The target is a Cyanovirin-N domain-containing protein from Aspergillus.

Target sequence: MSFHTSVNNLHINTRPGHTVLEGTTHDERGLEINSQILLDDYIGNSNGRFVWGGRNFSRSADKDTMTLRRTQHGAILRAPLLKDDETWTENQRINLSERIANVDGKLRVV

Starting nanobody, numbered sequentially along the chain: QVQLVESGGGLVQPGGSLRLSCVDSRSLRGVVLVNWYRQAPGKERELVAALTVRGDTEYADSVKGRFTISRDNAKNTVYLQMRDLKPEDTAVYYCNLAYKNGNYDDPWGQGTQVTVSS

Structure prediction before any mutation:
């Protein structure tokens, strides 16, 4: 639950269909390393809602308005999502800290 | 099995133009991301252009300003308009039509050859 406080320069990099979470972590020896995770391997879009265990949410998200905000409660990803009826939601949110952890300097979904 | 059919390639002189087309046996309904890739001999396949359902585009730096991706839902066809072609654009070009949840990640088709040579 606390990966968002143990990772420096936490941000997202987007391109059509792909959203990568990146940050600077420390390995077991205390050396800084860059770590990243492709969120599309773990997060989907179910009728305009983020879902853990889905895939490829970025294919139907508005990448130009997508944001990541670090808060005391987690790293919050926000984006409009395309619904099954082809209309767009308002900003949906997902707390990445729900399932992402810093495991020995590596970002992993747990 | 769904197959993508690319067409419109050929031999063209430097500075020339081609328009590639891509048709899926299914309609474009539900396609949320259109990609064009290319692969030159001895090189890895690279993304050339992408078009999202919201209309955003992305291009490889090597083709910006020269290539234009588009879709025509009435004709169930996606396009890559290539202008000012250069020898380094020589490759087999592949389209990829991605659906919202990834359940339709189809195999690559055979592609269409583009050869730019004087």
């Amino acid at each position: 639950m606390s990966f968002h406080t143990s990772v420096n320069n936490l941000h997202i990099n987007t391109r059509p269909g792909h959203t990568v979470l990146e940050g600077t972590t420390h390995d077991e020896r205390g050396l800084e390393i860059n770590s990243q995770i492709l969120l599309d391997d773990y997060i989907g879009n179910s009728n305009g809602r983020f879902v853990w265990g889905g895939r490829n949410f970025s294919r139907s998200a508005d990448k130009d308005t997508m944001t990541l905000r670090r808060t005391q409660h987690g790293a919050i990803l926000r984006a409009p999502l395309l619904k099954d009826d082809e209309t767009w939601t308002e900003n949906q949110r997902i707390n990445l800290s729900e399932r992402i952890a810093n495991v020995d300097g590596k970002l992993r979904v747990v | 099995q769904v197959q993508l059919v690319e067409s419109g390639g050929g031999l063209v002189q430097p500075g020339g133009s081609l328009r590639l087309s891509c048709v899926d046996s299914r309609s474009l309904r539900g396609v949320v991301l259109v990609n064009w890739y290319r692969q030159a001999p001895g090189k890895e396949r690279e993304l050339v252009a992408a078009l999202t359902v919201r209309g955003d585009t992305e291009y490889a730096d090597s083709v910006k300003g020269r290539f234009t991706i588009s879709r025509d839902n009435a004709k169930n066809t996606v396009y890559l308009q290539m202008r000012d072609l250069k020898p380094e654009d020589t490759a087999v070009y592949y389209c990829n039509l991605a659906y919202k949840n990834g359940n339709y990640d189809d195999p690559w088709g055979q592609g269409t050859q583009v050869t730019v040579s004087s």

All structures and binding changes here are computed predictions, not measurements.

## Step 1: Asp56Ser + Tyr99Arg

The binder's Asp56, in CDR2, rests against the target's Lys63, close to the like-charged Asp64. Tyr99, in CDR3, hydrogen-bonds through its backbone to the target's Arg59. The pair Asp56Ser + Tyr99Arg is predicted to outperform the starting design and becomes the running best.

Ser56 hydrogen-bonds to Asp64, and Arg99 keeps the backbone bond. The binder's Leu47 reaches the target's Pro16 and its Glu58 pairs with Lys63, while its Thr52 and Val53 leave Pro16 and Leu82, respectively. Replacing repulsion with a hydrogen bond plausibly helps, though neither change is tested alone.

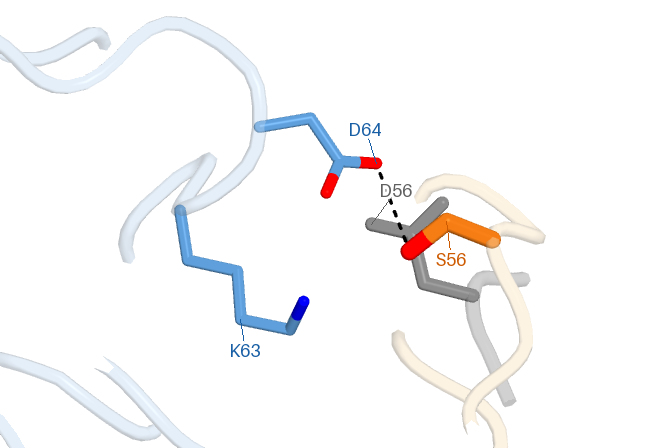
Asp56Ser beside the target's Lys63 and Asp64, with the old side chain gray, the new one orange and target residues blue. The close-ups each come from a single predicted structure, whose polar contacts are dashed; the discussion ignores those that don't recur across predictions.

## Step 2: Leu33Thr + Gly102Trp

Leu33, in CDR1, lies against the target's Pro16, and the backbone of Gly102, in CDR3, hydrogen-bonds to the target's Arg59. After Leu33Thr + Gly102Trp, predicted affinity is much lower, and both changes are dropped.

The variant cannot be placed reliably on the target, so there are no new contacts to read. Threonine may cover the proline poorly, or tryptophan may not fit where glycine sits.

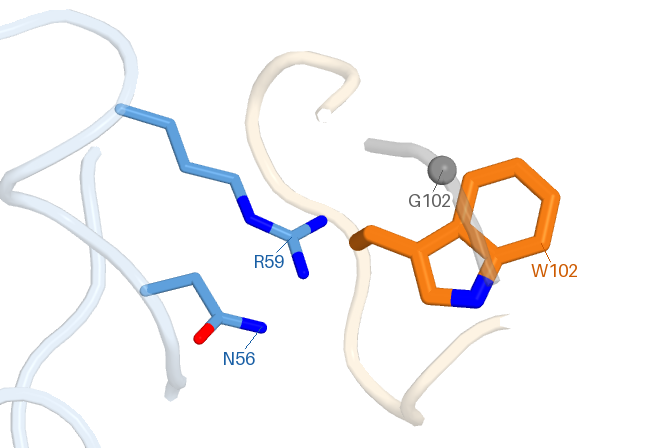
Gly102Trp with the target's Asn56 and Arg59.

## Step 3: Ser56Arg + Gly102Ser

Ser56 hydrogen-bonds to the target's Asp64, and Gly102 has its backbone bond to the target's Arg59. For Ser56Arg + Gly102Ser, predicted binding is higher, and both changes are carried forward.

Arg56 lies along Asp64 and forms salt bridges with it and the target's Asp62, while Ser102 preserves the backbone bond. The binder's Arg29 pairs with the target's Glu86, its Thr52 returns to Pro16, and its Lys100 meets Leu82. A long, positive side chain suits this acidic loop and is the likelier source of the gain, although serine may contribute.

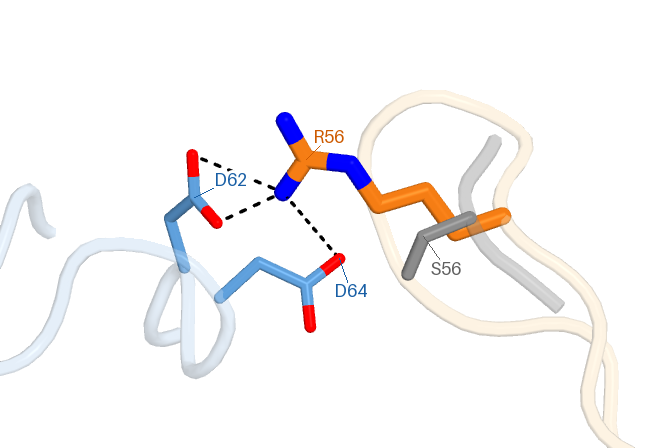
Ser56Arg with the target's Asp62 and Asp64.

## Step 4: Asn35Asp

Asn35, in CDR1, only grazes the target's Pro16. With Asn35Asp, the binder's predicted hold loosens sharply, and asparagine stays.

No dependable bound structure emerges. Since the side chains are nearly the same size, the new charge is the natural suspect: it may be costly to shield from water near a nonpolar proline. A residue with little direct contact can still matter.

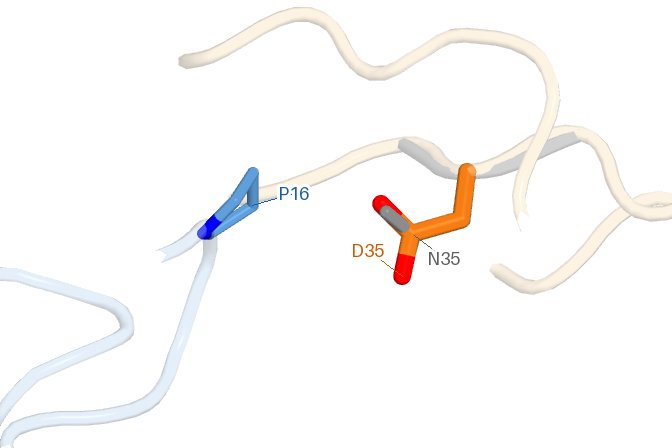
Asn35Asp near the target's Pro16, with the variant laid onto the earlier design's pose.

## Step 5: Gly30Asp

Gly30, also in CDR1, has no lasting contact with the target. Carrying Gly30Asp, the binder is expected to bind about as readily as before, and the running best is kept.

Asp30 stays clear of the target too. The salt bridge from the binder's Arg29 to the target's Glu86 disappears at no evident cost, suggesting that it contributes little.

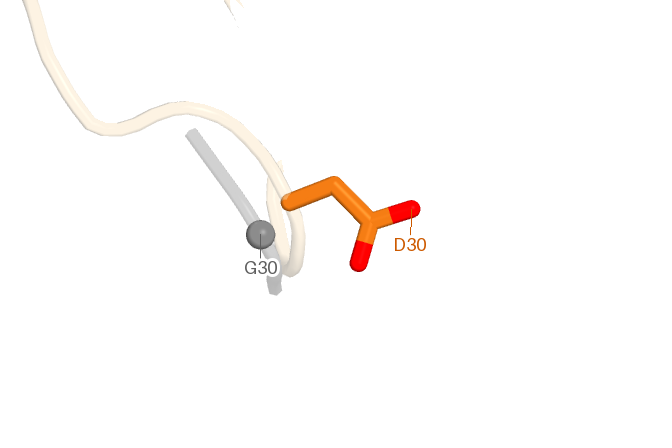
Gly30Asp, with no target residue close enough to be drawn.

## Step 6: Val53Leu + Asn103Phe

Val53, in CDR2, sits against the target's Trp88, and Asn103, in CDR3, against the target's Arg55. The variant Val53Leu + Asn103Phe has greatly decreased predicted affinity relative to the running best and is set aside.

Leu53 touches the target's Leu82 instead of Trp88, while Phe103 stays on Arg55. The binder also loses its Thr52 contact with Pro16 and the Arg29 bridge. The longer leucine may shift CDR2 out of position, but the bulky phenylalanine could equally be responsible.

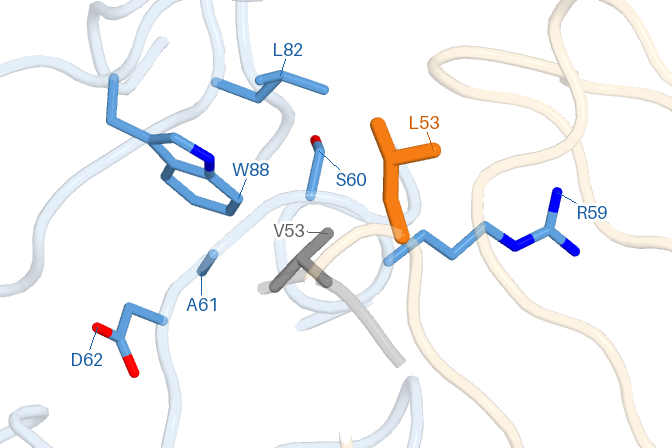
Val53Leu with nearby target residues, including Asp62, Leu82 and Trp88.

## Step 7: Val53His + Ala98Tyr

Val53 rests on the target's Trp88, and Ala98, in CDR3, on the target's Arg59. Together, Val53His + Ala98Tyr are predicted to underperform the running best, and neither is kept.

His53 touches both Trp88 and Leu82, and Tyr98 remains against Arg59. The binder's Val32 gains contact with Leu82 and its Asp106 pairs with Arg59, but the Arg99 backbone bond, the Thr52 contact and the Arg29 bridge are lost. The larger rings may disturb the fit around Arg59 by more than their added contacts repay.

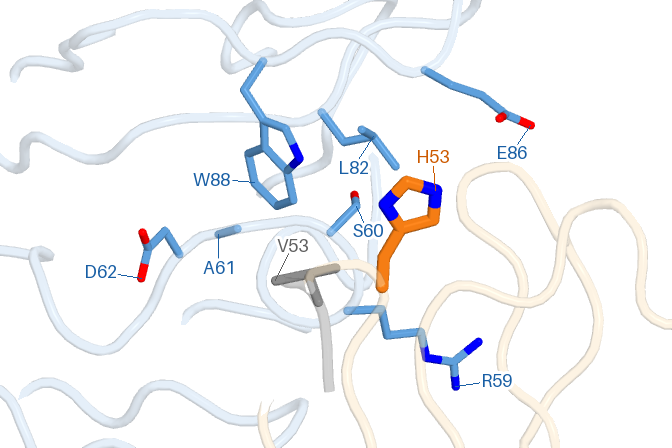
Val53His among target residues including Leu82, Glu86 and Trp88.

## Step 8: Ala98Leu + Arg99Ile

Both binder residues meet the target's Arg59, Ala98 by close contact and Arg99 by a backbone hydrogen bond. After Ala98Leu + Arg99Ile, computed affinity is lower, so the running best stands.

Leu98 and Ile99 keep those interactions. However, Arg59 trades its salt bridge with the binder's Asp105 for one with Asp106, and the binder loses the Lys100 contact with Leu82 and the Arg29 bridge. Extra bulk at 98 may again rearrange CDR3, although the change at 99 cannot be excluded.

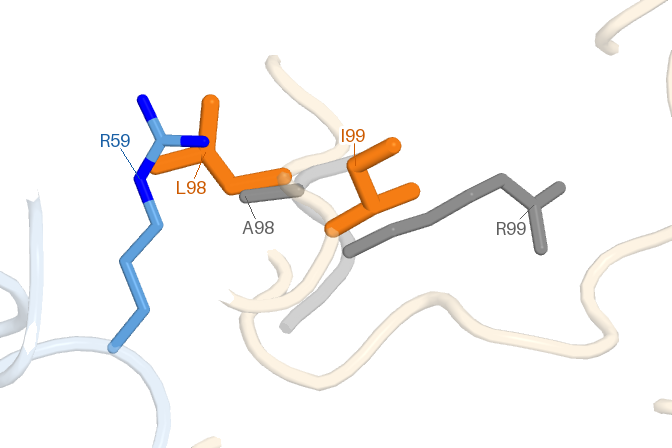
Ala98Leu + Arg99Ile beside the target's Arg59.

## Step 9: Asn35Trp + Arg56Tyr

Asn35 brushes the target's Pro16, while Arg56 forms salt bridges with the target's Asp62 and Asp64. For Asn35Trp + Arg56Tyr, modelled binding is far lower, and the pair is discarded.

Trp35 presses against Pro16, and Tyr56 touches both aspartates but cannot balance their charge. The binder's Arg99 backbone bond and Arg29 bridge also go. Losing the charge pairing at 56 probably hurts, and tryptophan may add crowding at 35.

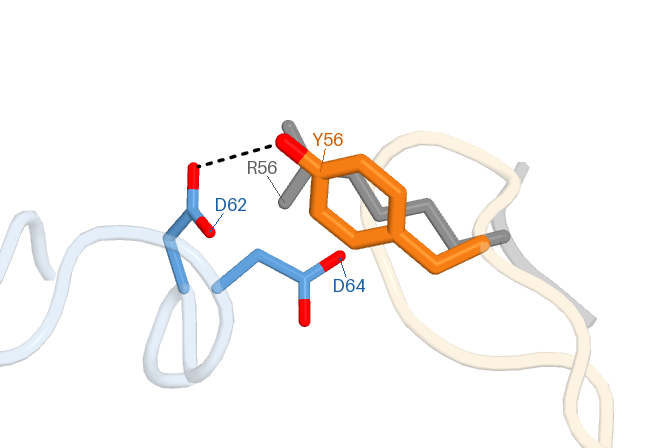
Arg56Tyr with the target's Asp62 and Asp64.

## Step 10: Leu33Gln

Leu33 offers a nonpolar surface to the ring of the target's Pro16. With Leu33Gln alone, the predicted hold becomes much looser, and leucine is retained.

Gln33 still touches Pro16 and adds hydrogen bonds to the target's backbone at Pro16 and Gly17. The Arg29 bridge is lost, and the binder's Glu58 no longer sits near the like-charged Asp64. A polar group must give up water to make such bonds, and here they apparently cannot replace leucine's hydrophobic fit.

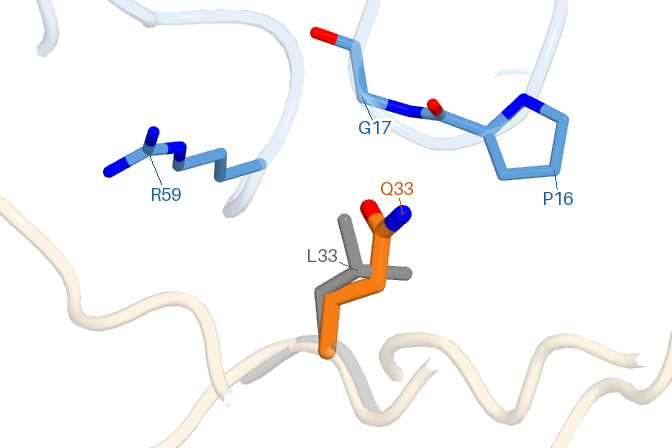
Leu33Gln with the target's Pro16, Gly17 and Arg59.

## Step 11: Leu33Val + Ser102Asp

Leu33 covers the target's Pro16, and the Ser102 backbone bonds to the target's Arg59. With Leu33Val + Ser102Asp in place, the binder is expected to bind less readily, and neither change is adopted.

Val33 touches Arg59 instead of Pro16. Asp102 keeps the backbone bond but forms no salt bridge with the arginine. The binder's Lys100 leaves Leu82, its Glu58 is no longer near Asp64, and the Arg29 bridge goes. Valine may be too short to reach the proline, though the aspartate's share is unknown.

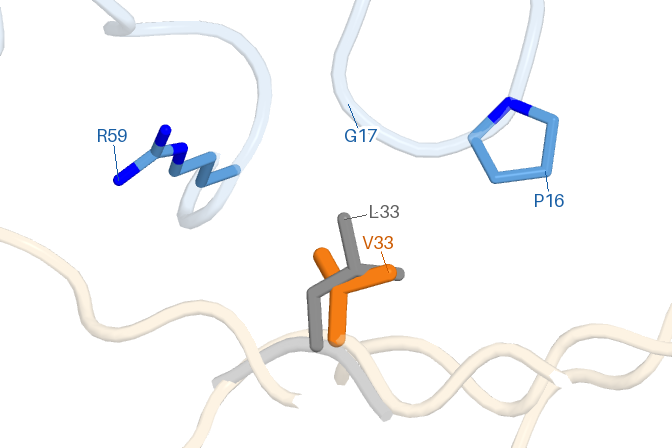
Leu33Val with the target's Pro16, Gly17 and Arg59.

## Step 12: Thr52Leu

Thr52, in CDR2, lies against the target's Pro16. The variant Thr52Leu shows increased predicted affinity and becomes the running best.

Leu52 keeps the proline contact and extends to the target's Lys63. Its longer, nonpolar side chain probably fills the space between the proline ring and the lysine's hydrocarbon stem. The gain comes despite losing the Arg29 bridge, further evidence that this bridge is dispensable.

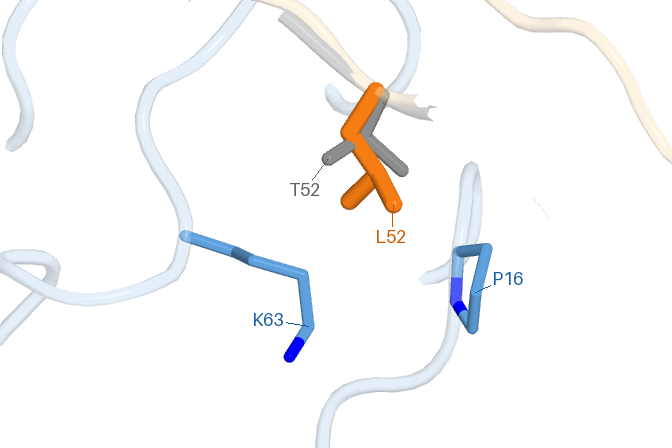
Thr52Leu with the target's Pro16 and Lys63.

## Step 13: Leu52Thr + Arg54His

Leu52 spans the target's Pro16 and Lys63. Arg54, also in CDR2, lies against the target's Trp88 and Asp62 and forms salt bridges with Asp62 and Glu90. The combination Leu52Thr + Arg54His is predicted to fall far short of the running best, which is retained.

Thr52 has no persistent target contact. His54 still touches Trp88 and hydrogen-bonds to Asp62, but the salt bridges are gone. Undoing the previous gain likely explains part of the drop, and the shorter, mostly neutral histidine probably deepens it.

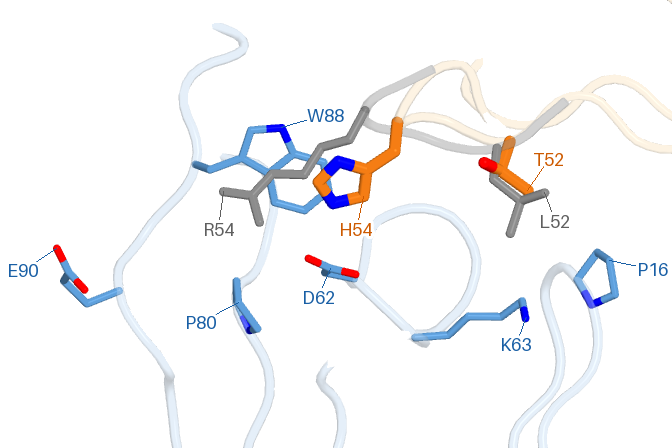
Leu52Thr + Arg54His with target residues including Pro16, Asp62, Lys63, Trp88 and Glu90.

## Step 14: Ala98Val

Ala98 sets its methyl group against the target's Arg59. After Ala98Val, predicted affinity is lower, and alanine stays.

Val98 touches the same arginine, so the contacts do not explain the loss. Still, tyrosine and leucine here also appear in variants predicted to be weaker, and this isolated change suggests there is little room to spare.

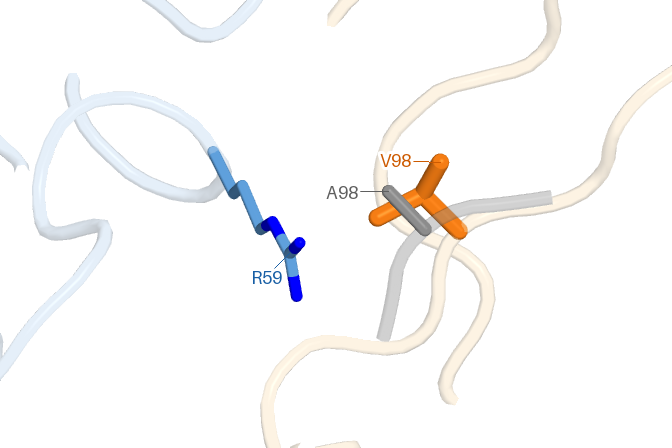
Ala98Val beside the target's Arg59.

## Step 15: Leu33Thr + Arg54Trp

Leu33 rests on the target's Pro16, while Arg54 lies on the target's Trp88 and pairs with its Asp62 and Glu90. For Leu33Thr + Arg54Trp, computed binding is much lower, and both changes are dropped.

As in step 2, which shares Leu33Thr, no trustworthy placement is found. That casts suspicion on threonine, but tryptophan also removes the positive charge facing the target's acids, so either could be the cause.

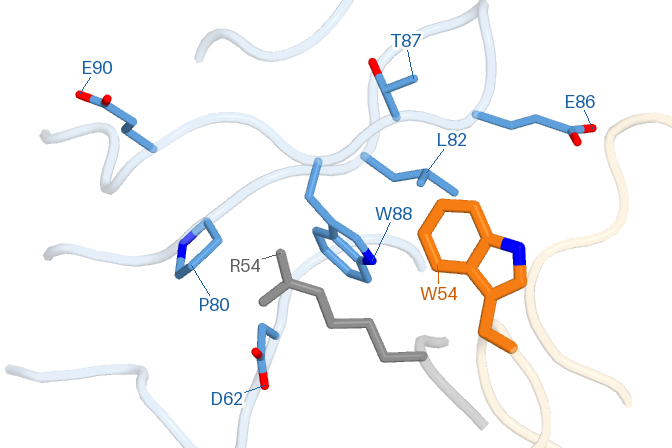
Arg54Trp among target residues including Asp62, Trp88 and Glu90.

## Step 16: Asn103Asp

In the running best, Asn103 only skims the target's Arg55 and Asn56. With Asn103Asp, the predicted hold is essentially unchanged, and the change is not carried forward.

Asp103 brushes Arg55 without forming a salt bridge. The same substitution is very costly at 35, so this position is probably exposed enough for the charge to remain in water.

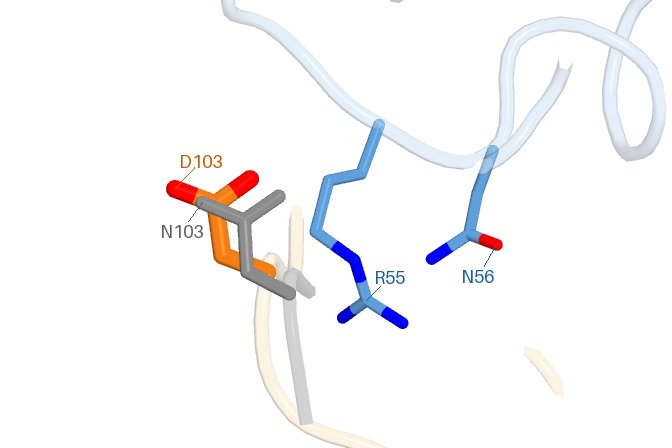
Asn103Asp with the target's Arg55 and Asn56.

## Step 17: Ala50Val + Asn103Gly

Ala50, in CDR2, sits against the target's Pro16, and Asn103 lightly touches the target's Arg55 and Asn56. Given Ala50Val + Asn103Gly, the binder is expected to bind less readily, and the running best stands.

Val50 stays on Pro16, but the binder's framework residue Leu47 loses it. Gly103 has no regular target contact, while the binder's Lys100 gains a hydrogen bond to the backbone of the target's Asn45. Valine may crowd out Leu47, or glycine may make CDR3 too flexible.

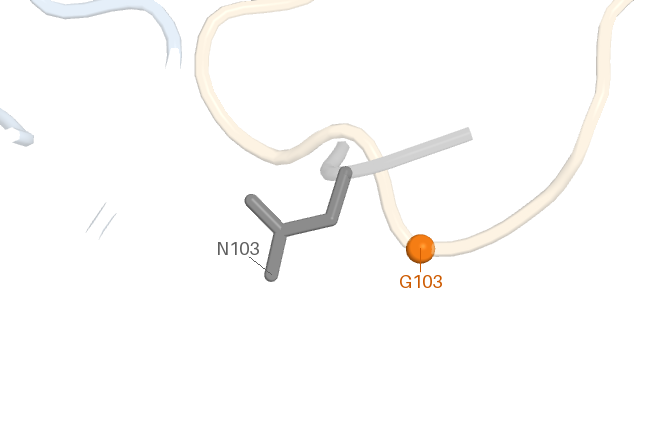
Asn103Gly, with the old binder laid onto the new pose and no target residue close enough to be drawn.

## What the predictions favor

The best design overall comes from step 12 and differs from the start by Thr52Leu + Asp56Arg + Tyr99Arg + Gly102Ser. It is predicted to bind far better than the starting nanobody, with a confidently modelled interface.

Final sequence: QVQLVESGGGLVQPGGSLRLSCVDSRSLRGVVLVNWYRQAPGKERELVAALLVRGRTEYADSVKGRFTISRDNAKNTVYLQMRDLKPEDTAVYYCNLARKNSNYDDPWGQGTQVTVSS

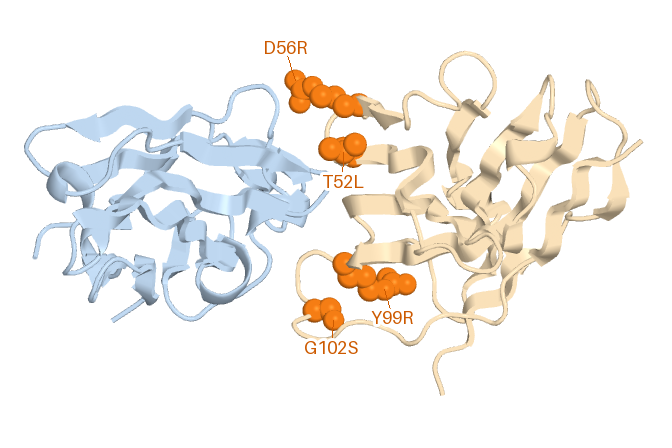
The whole final complex, with the target pale blue, the binder pale orange and side chains that differ from the start as orange spheres.

Around the target's Pro16, the predictions favor a fitted nonpolar surface, built from the binder's Leu33, Leu47, Ala50 and Leu52. Leucine at 33 and 52 has the most direct support, and shorter or polar replacements there are best avoided. Nearby, Asn35 should stay neutral and probably compact.

The target's Asp62, Asp64 and Glu90 favor long, positive side chains, supplied by the binder's Arg54 and Arg56. Alongside them, the binder's Val53 rests on Trp88 and its Glu58 pairs with Lys63. Variants that remove either arginine or enlarge Val53 fare worse, though always alongside another change.

At the target's Arg59, the predictions favor a small residue at binder position 98, with backbone hydrogen bonds from 99 and 102, contact from Val32 and a salt bridge from Asp105. The binder's Lys100 extends this patch to the target's Ser60 and Asp84. Binder positions 30 and 103 tolerate aspartate but gain nothing from it. Above all, avoid adding bulk or hydrogen bonds at the expense of the fit around Pro16 and Arg59, or of the charge pairing with the target's acidic residues.